# Shaping a minibinder for valyl-tRNA synthetase

The target is a valyl-tRNA synthetase from Actinomycetes, possibly a single domain of it: MSFQAYLDTIEEKTGLTPRQLIEIAQSRGYDDASVKAGVILDWLKADYGLGRGHGMALVHVIKRGPQIDAKHVGTTGSHSDESDVLWLDGKATKPA

The starting design is a minibinder of 84 residues: SQEERDEAIIDRVAGHVVDGIETGDTTAARRVVRDFLRKVRRGEIPRQVGHDLANLLRIFEPFFDRKGQRFIREVRRAIRRVLN

Computed backbone of the complex, before any changes:
């Protein structure tokens, strides 16, 4: 399962794209480094019904943007050294 | 689907981890993690779910204070021991 799958599920549950949710979070100042992740997670649960795992994925994108570190240690099977860039503009608009 | 079930498992376990860190009481989180890892060892939960949880926790570790980071690292170590 991929980080992108979390974002896709968030869209399915909320009816909003990740970018739309990020823009709302920005309007609340939640992209500020001083805002604790728990505050954002509580907001996402209260207003959008998102669980903590899905919320954590969105918090990452709110604070760090769509870029994920390419290198991951401890993963099995596949080599995954490349950078992944998350798609934020909705499932319907994803590149093939 | 399997992917939806896997996401729900990760969401539940990560939720208890976060709640334990935020409340300062990790008792429930430790039990949930232990039960999760038992199921991974028995093949009842795919090993890939363990890797996905560990990666999620690695990505979020910087967003917690020192105590939270220490607990996250403890959980990640426990996952790695089961997956090795």
């Amino acid at each position: 399962m991929s980080f992108q799958a979390y974002l896709d599920t968030i869209e399915e549950k909320t009816g909003l794209t990740p970018r739309q949710l990020i823009e709302i979070a920005q309007s609340r100042g939640y992209d500020d480094a001083s805002v604790k992740a728990g505050v954002i997670l509580d907001w996402l649960k209260a207003d959008y019904g998102l669980g903590r795992g899905h919320g954590m994925a969105l918090v990452h994108v709110i604070k760090r943007g769509p870029q994920i570190d390419a290198k991951h240690v401890g993963t099995t099977g596949s080599h995954s050294d490349e950078s992944d860039v998350l798609w934020l503009d909705g499932k319907a608009t994803k590149p093939a | 689907s399997q992917e939806e079930r896997d996401e729900a498992i990760i969401d539940r376990v990560a939720g208890h981890v976060v709640d334990g860190i935020e409340t300062g009481d990790t008792t429930a989180a430790r039990r949930v993690v232990r039960d999760f890892l038992r199921k991974v060892r028995r093949g009842e939960i795919p090993r890939q779910v363990g890797h996905d949880l560990a990666n999620l926790l690695r990505i979020f570790e910087p967003f917690f204070d020192r105590k939270g980071q220490r607990f996250i690292r403890e959980v990640r170590r426990a996952i790695r021991r089961v997956l090795n």

The site on the target is mostly helical. One side is formed by the start of the target chain, including Met1, Phe3, Tyr6 and Thr9. Beside it, a target helix presents Arg52, Gly53, His54, Met56 and Ala57, then His60, Lys63 and Arg64. The binder meets this surface with its first and third helices.

All structures here are computed, and every verdict on binding reflects how a structure prediction model judges the interface, with nothing measured. Each candidate is made from the running best, initially the starting design, and compared with it.

## The rim of the interface

What happens with His51→Asn, in the binder's third helix? Computed binding stays about the same, and the mutation is not kept. The histidine touches target Gly74 and hydrogen-bonds to its backbone, whereas the asparagine finds no lasting partner. That outlying bond seems to be worth little, perhaps because water can replace it.

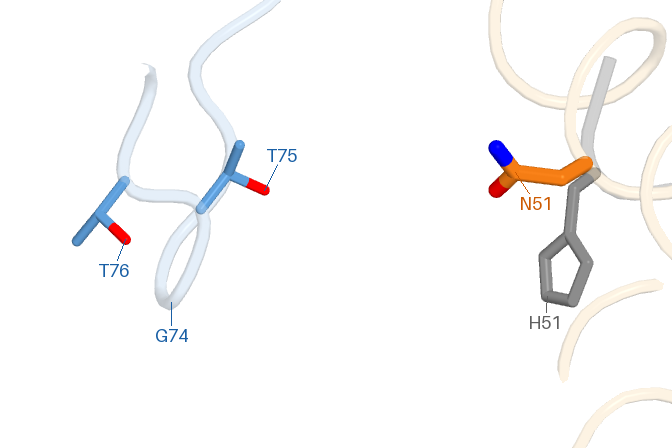
His51→Asn is shown with the old side chain in gray, the new one in orange, and target Gly74, Thr75 and Thr76 in blue. Throughout, dashed lines are the polar contacts of just the one model drawn; the discussion ignores those that don't recur across predictions.

How does Asp6→Val, in the binder's first helix, fare? It is predicted to bind about as tightly, so the starting design stays. The aspartate has no steady contact, while the valine reaches target Met1. Two nonpolar side chains suit each other, but this added touch brings no evident benefit.

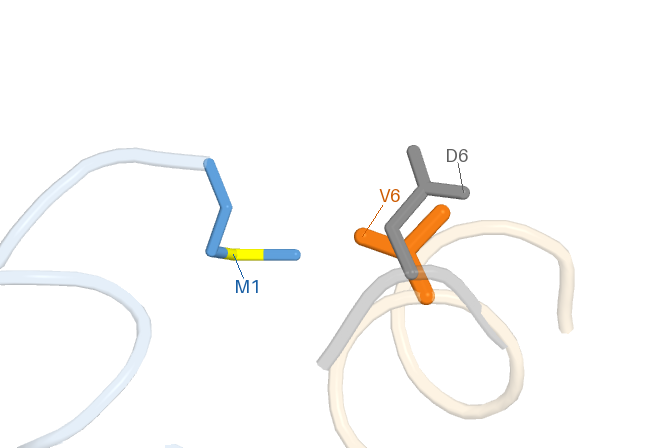
Asp6→Val is shown beside target Met1.

## The third helix and the loop beyond it

What comes of pairing Asp52→Met with Phe63→Asp in the third helix? Predicted binding is essentially unchanged, and neither is carried forward. Binder Asp52 hydrogen-bonds to the backbone of target Met1, which its replacement only grazes. Binder Phe63 lies against target His60, Lys63 and Arg64, and the aspartate trades that packing for a hydrogen bond to His60. The binder also shifts, losing hydrogen bonds from its first helix to target Thr9 and His54. Gains and losses may be cancelling.

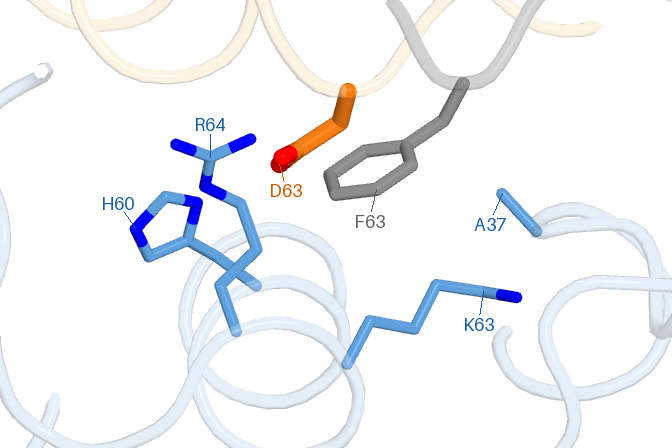
Phe63→Asp is shown with target Ala37, His60, Lys63 and Arg64.

And what of Phe63→His alone? This candidate is predicted to bind more tightly and becomes the running best. Like phenylalanine, histidine rests against target His60 and Arg64, but its ring also hydrogen-bonds to His60. Elsewhere, binder Leu56 gains contact with target Phe3 and Tyr6, while binder Phe60 leaves target Val59. A ring that can both pack and hydrogen-bond plausibly suits this polar patch better than a purely hydrocarbon one.

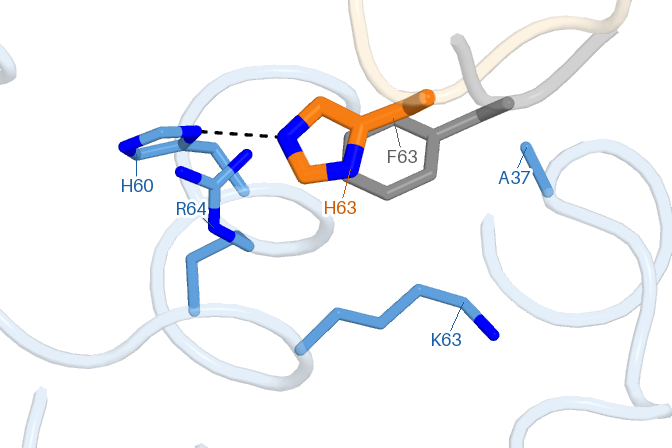
Phe63→His is shown among target Ala37, His60, Lys63 and Arg64.

What does Phe64→Val do in the adjoining binder loop? Computed binding holds level, and Phe64 is retained. The phenylalanine reaches target Met56, while the shorter valine has no consistent partner. The binder resettles, bringing its Ala14 onto target Met56 and its Val18 onto target Leu41, although its Glu22 comes near the like charge of target Asp42 and some other first-helix contacts lapse. The new packing may make up for what is lost.

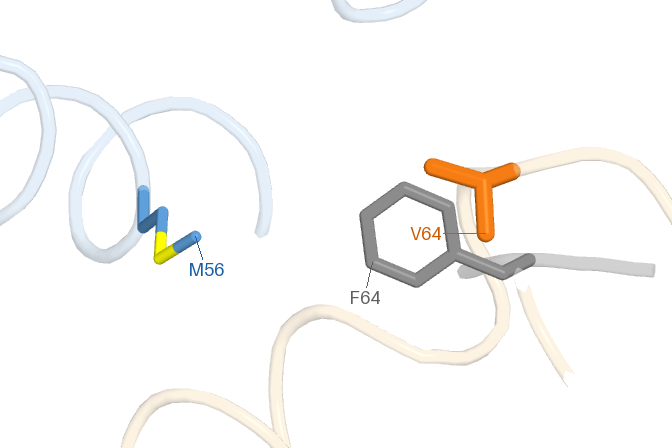
Phe64→Val is shown next to target Met56.

How does the binder respond to Asp52→Glu together with His63→Phe? It is expected to be a weaker binder, so both are dropped. The glutamate preserves the aspartate's hydrogen bond to the backbone of target Met1. The phenylalanine spreads over target Met56, Val59, His60, Lys63 and Arg64 but cannot hydrogen-bond to His60, and binder Leu56 loses target Phe3. The result agrees with the earlier preference for histidine, though the glutamate may share the blame.

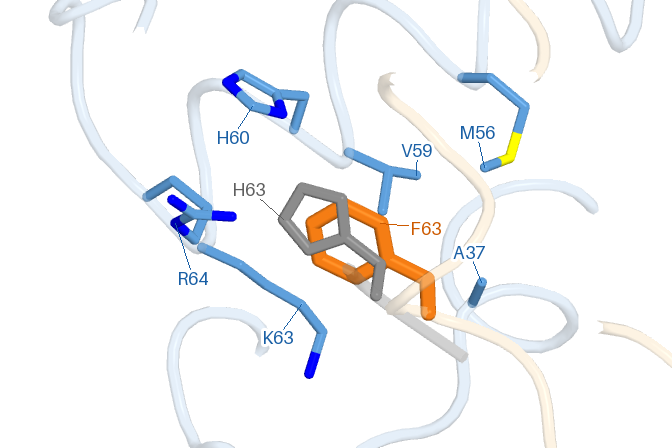
His63→Phe is shown with target Ala37, Met56, Val59, His60, Lys63 and Arg64.

What follows from Leu56→Phe, in the middle of the binder's third helix? There is no clear change in predicted binding, and leucine stays. Leucine already meets the rings of target Phe3 and Tyr6. Phenylalanine keeps those partners and extends to target Gly53 and Ala57, which suggests that leucine supplies enough nonpolar surface here.

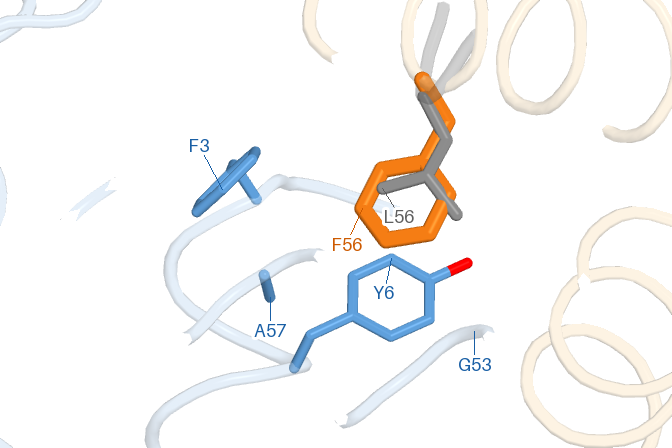
Leu56→Phe is shown with target Phe3, Tyr6, Gly53 and Ala57.

What if the mutation is Leu56→Arg? Computed binding goes down, and the candidate is set aside. Arginine touches target Tyr6 and hydrogen-bonds to it, but gives up leucine's contact with Phe3, while binder Ile10 also comes away from Tyr6. This aromatic patch appears to prefer a nonpolar partner, since a hydrogen bond may not repay the cost of drawing a charge out of water.

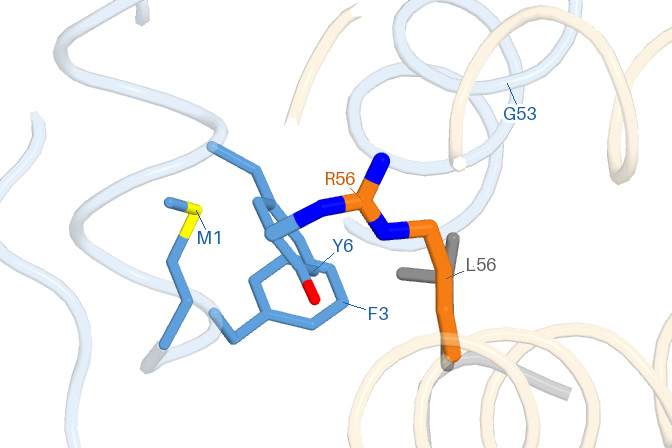
Leu56→Arg is shown with target Met1, Phe3, Tyr6 and Gly53.

## Along the first helix

What is the effect of Gly15→Ala in the binder's first helix? The candidate is expected to bind about equally well and is not adopted. Glycine only brushes target Arg52, whereas alanine's methyl group settles against it. Alanine also generally favors a helix, but any benefit may be offset by binder Ile10 losing target Tyr6.

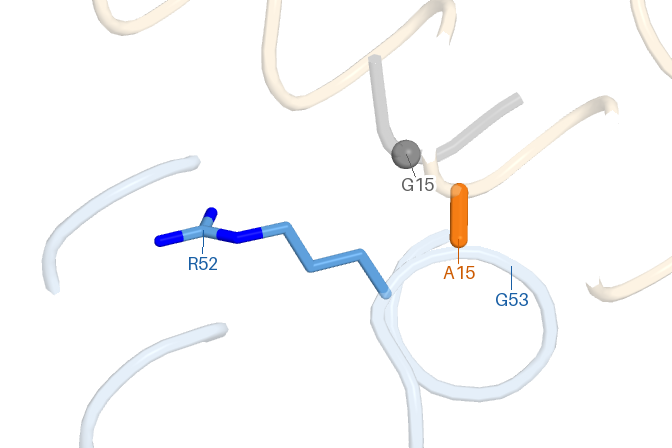
Gly15→Ala is shown near target Arg52 and Gly53.

How about Glu7→Ile, earlier in the same helix? The design is predicted to bind far more tightly and takes over as the running best. Glutamate touches target Met1 and hydrogen-bonds to Thr9 and His54. Isoleucine gives up those bonds and nestles among target Met1, Ala5, Tyr6 and Thr9. Its neighbors adjust too: binder Ile10 moves from target Tyr6 to Met1, and binder Asp11 gains a hydrogen bond to target Tyr6 while losing one to the Gly53 backbone. The likely lesson is that this largely nonpolar surface is better covered by a branched hydrocarbon than by a charged group.

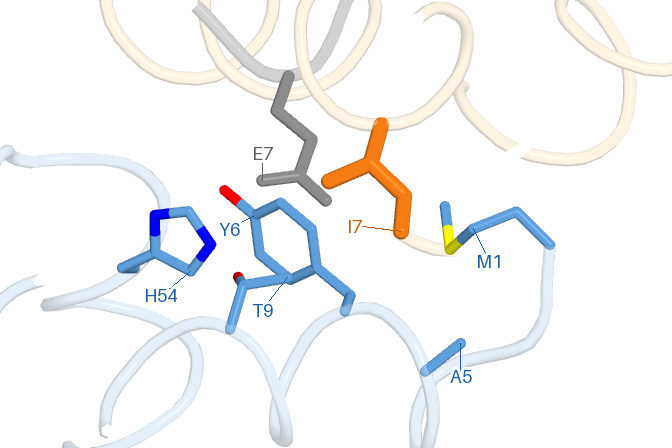
Glu7→Ile is shown with target Met1, Ala5, Tyr6, Thr9 and His54.

## Across the target helix bearing Met56

What results from Glu22→Leu in the first helix combined with His63→Tyr in the third? Computed binding hardly moves, leaving the running best as it is. Leucine keeps the glutamate's contact with target Leu41 and adds Arg52. Tyrosine keeps the histidine's hydrogen bond to target His60 and most of its packing, apart from Arg64. Another polar ring may therefore serve at binder position 63, although the paired test leaves the individual effects open.

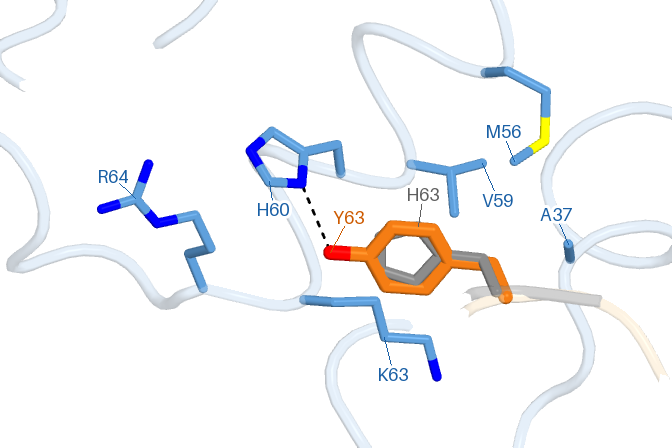
His63→Tyr is shown with target Ala37, Met56, Val59, His60, Lys63 and Arg64.

Where does Phe60→Tyr, in the binder's third helix, leave the design? Its predicted binding is about level, and phenylalanine remains. The original ring lies over target Gly53, Met56 and Ala57. Tyrosine still covers Met56 and Ala57 and adds hydrogen bonds to the backbone of Gly53 and Ala57. These may only compensate for the water its hydroxyl group leaves behind.

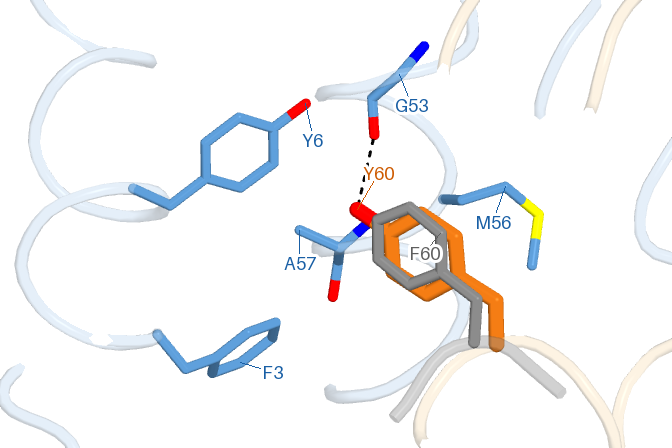
Phe60→Tyr is shown with target Phe3, Tyr6, Gly53, Met56 and Ala57.

And Phe60→Leu? This candidate is predicted to bind far more weakly and is discarded. Leucine holds on to target Met56 but loses Gly53 and Ala57. Among other adjustments, binder Asp11 parts from target Tyr6, and binder His63 from target Arg64. Glycine and alanine leave a shallow stretch on a helix surface, which a broad aromatic ring can probably fill better than leucine.

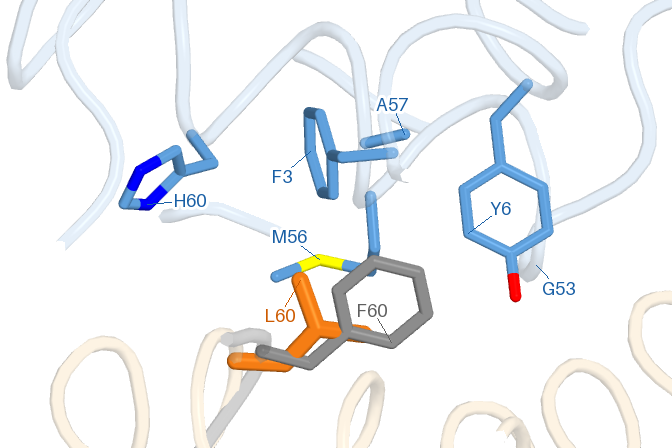
Phe60→Leu is shown with target Phe3, Tyr6, Gly53, Met56, Ala57 and His60.

## Around target Tyr6 and His54

What happens when Asp11→Arg in the first helix joins Asp52→Arg in the third? Computed binding goes down sharply, and neither is kept. Binder Asp11 hydrogen-bonds to target Tyr6 and His54, and binder Asp52 to the backbone of target Met1. The mutant cannot be placed reliably, so there are no new contacts to explain the result. Long, positive side chains could crowd the site or be repelled by its basic residues, but neither mutation can be singled out.

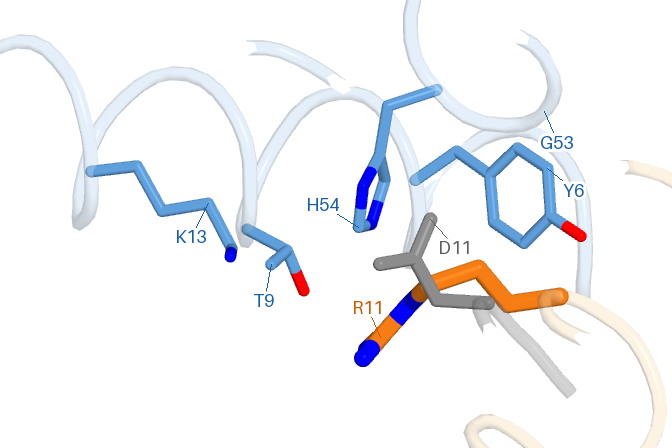
Asp11→Arg is shown with target Tyr6, Thr9, Lys13, Gly53 and His54.

How do Asp11→Leu and His63→Trp fare together? The result is expected to be a much weaker binder, and the running best stands. Again the model settles on no trustworthy arrangement. Leucine cannot make the aspartate's hydrogen bonds to target Tyr6 and His54, and tryptophan may be too bulky for the histidine's place beside target His60. Either mutation, or both, could be responsible.

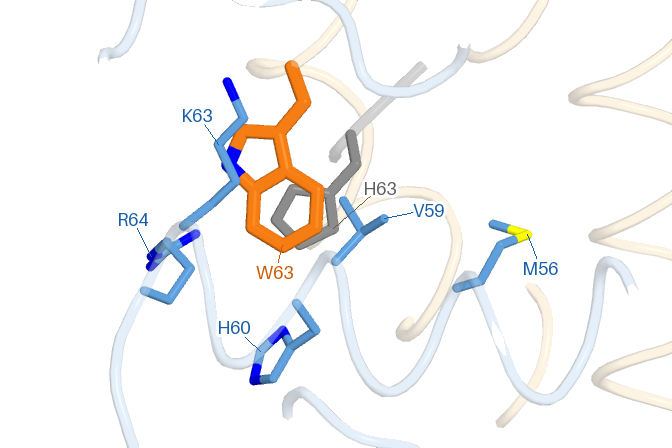
His63→Trp is shown with target Met56, Val59, His60, Lys63 and Arg64.

What about Asp11→Met with Glu22→Leu, both in the first helix? Computed binding goes up, and both enter the running best. Methionine replaces the aspartate's hydrogen bonds with packing against target Tyr6, Gly53 and His54. Where the glutamate touches target Leu41, leucine lies against Gly38 and Arg52. Binder Ile10 also regains target Tyr6, while binder Ile7 loses Thr9. Better nonpolar packing is a reasonable explanation, but the credit belongs to the pair.

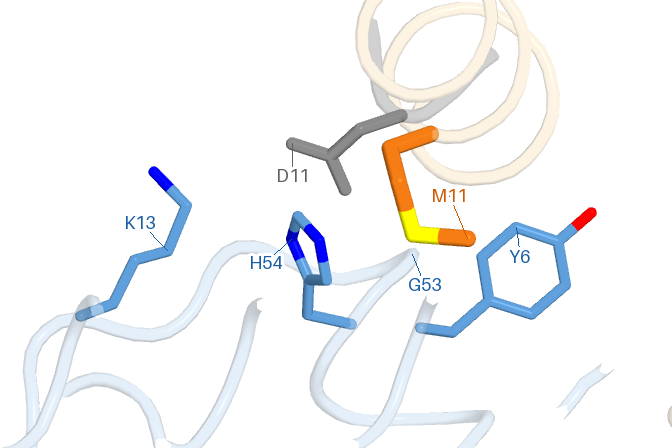
Asp11→Met is shown with target Tyr6, Lys13, Gly53 and His54.

What does Met11→Ser then do? The candidate is predicted to bind about as tightly, so methionine stays. Serine gives up target Tyr6 and Gly53 but touches His54 and hydrogen-bonds to it. Binder Ile7 picks up target Ala5, while binder Glu4 approaches the like-charged target Glu12. Methionine's bulk thus seems dispensable, with a small polar side chain offering another way to occupy this spot.

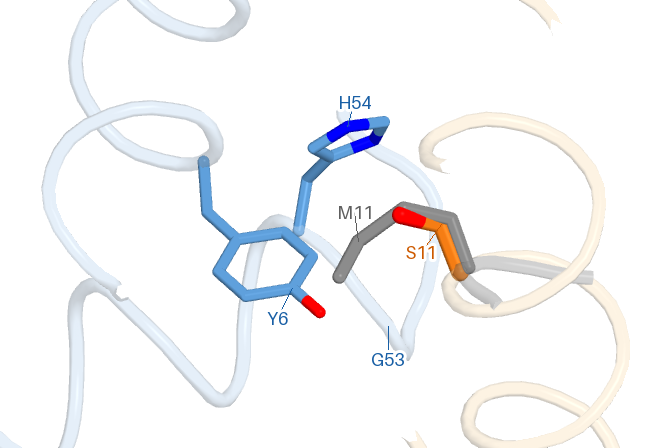
Met11→Ser is shown with target Tyr6, Gly53 and His54.

## The whole interface

The best design overall carries Glu7→Ile, Asp11→Met, Glu22→Leu and Phe63→His. It has a confidently modelled interface and is predicted to bind far more tightly than the starting design.

Its sequence is: SQEERDIAIIMRVAGHVVDGILTGDTTAARRVVRDFLRKVRRGEIPRQVGHDLANLLRIFEPHFDRKGQRFIREVRRAIRRVLN

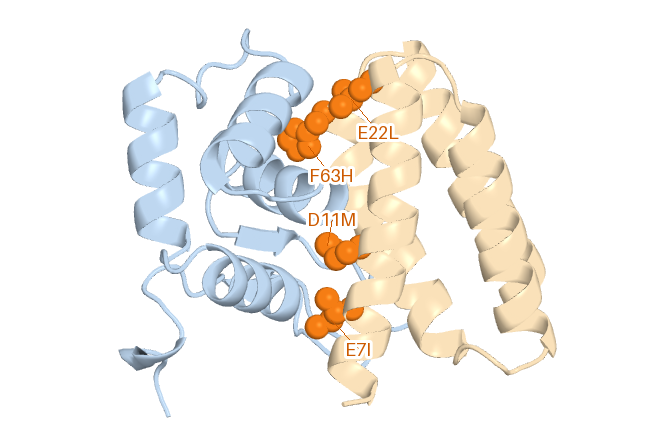
The whole final complex is shown with the target in pale blue, the binder in pale orange, and the side chains that differ from the start as orange spheres.

On the binder's first helix, the predictions favor a nonpolar side chain such as isoleucine at position 7, against target Met1 and Tyr6. They also favor methionine or serine at position 11, beside target His54, in combination with leucine at position 22. Binder Val18 and the salt bridge from binder Asp19 to target Arg52 are present in both the starting and final designs, though their worth is untested.

On the third helix, the predictions favor leucine or phenylalanine at position 56 against target Phe3 and Tyr6, and an aromatic ring at position 60 over target Met56 and Ala57. At position 63 they favor a ring that can hydrogen-bond to target His60, meaning histidine or possibly tyrosine. Binder positions 6, 15, 51 and 64 tolerate the mutations tried.

The choices to avoid in the binder, on these predictions, are glutamate at 7, arginine at 56, leucine at 60 and phenylalanine at 63, along with arginines at both 11 and 52, or leucine at 11 paired with tryptophan at 63.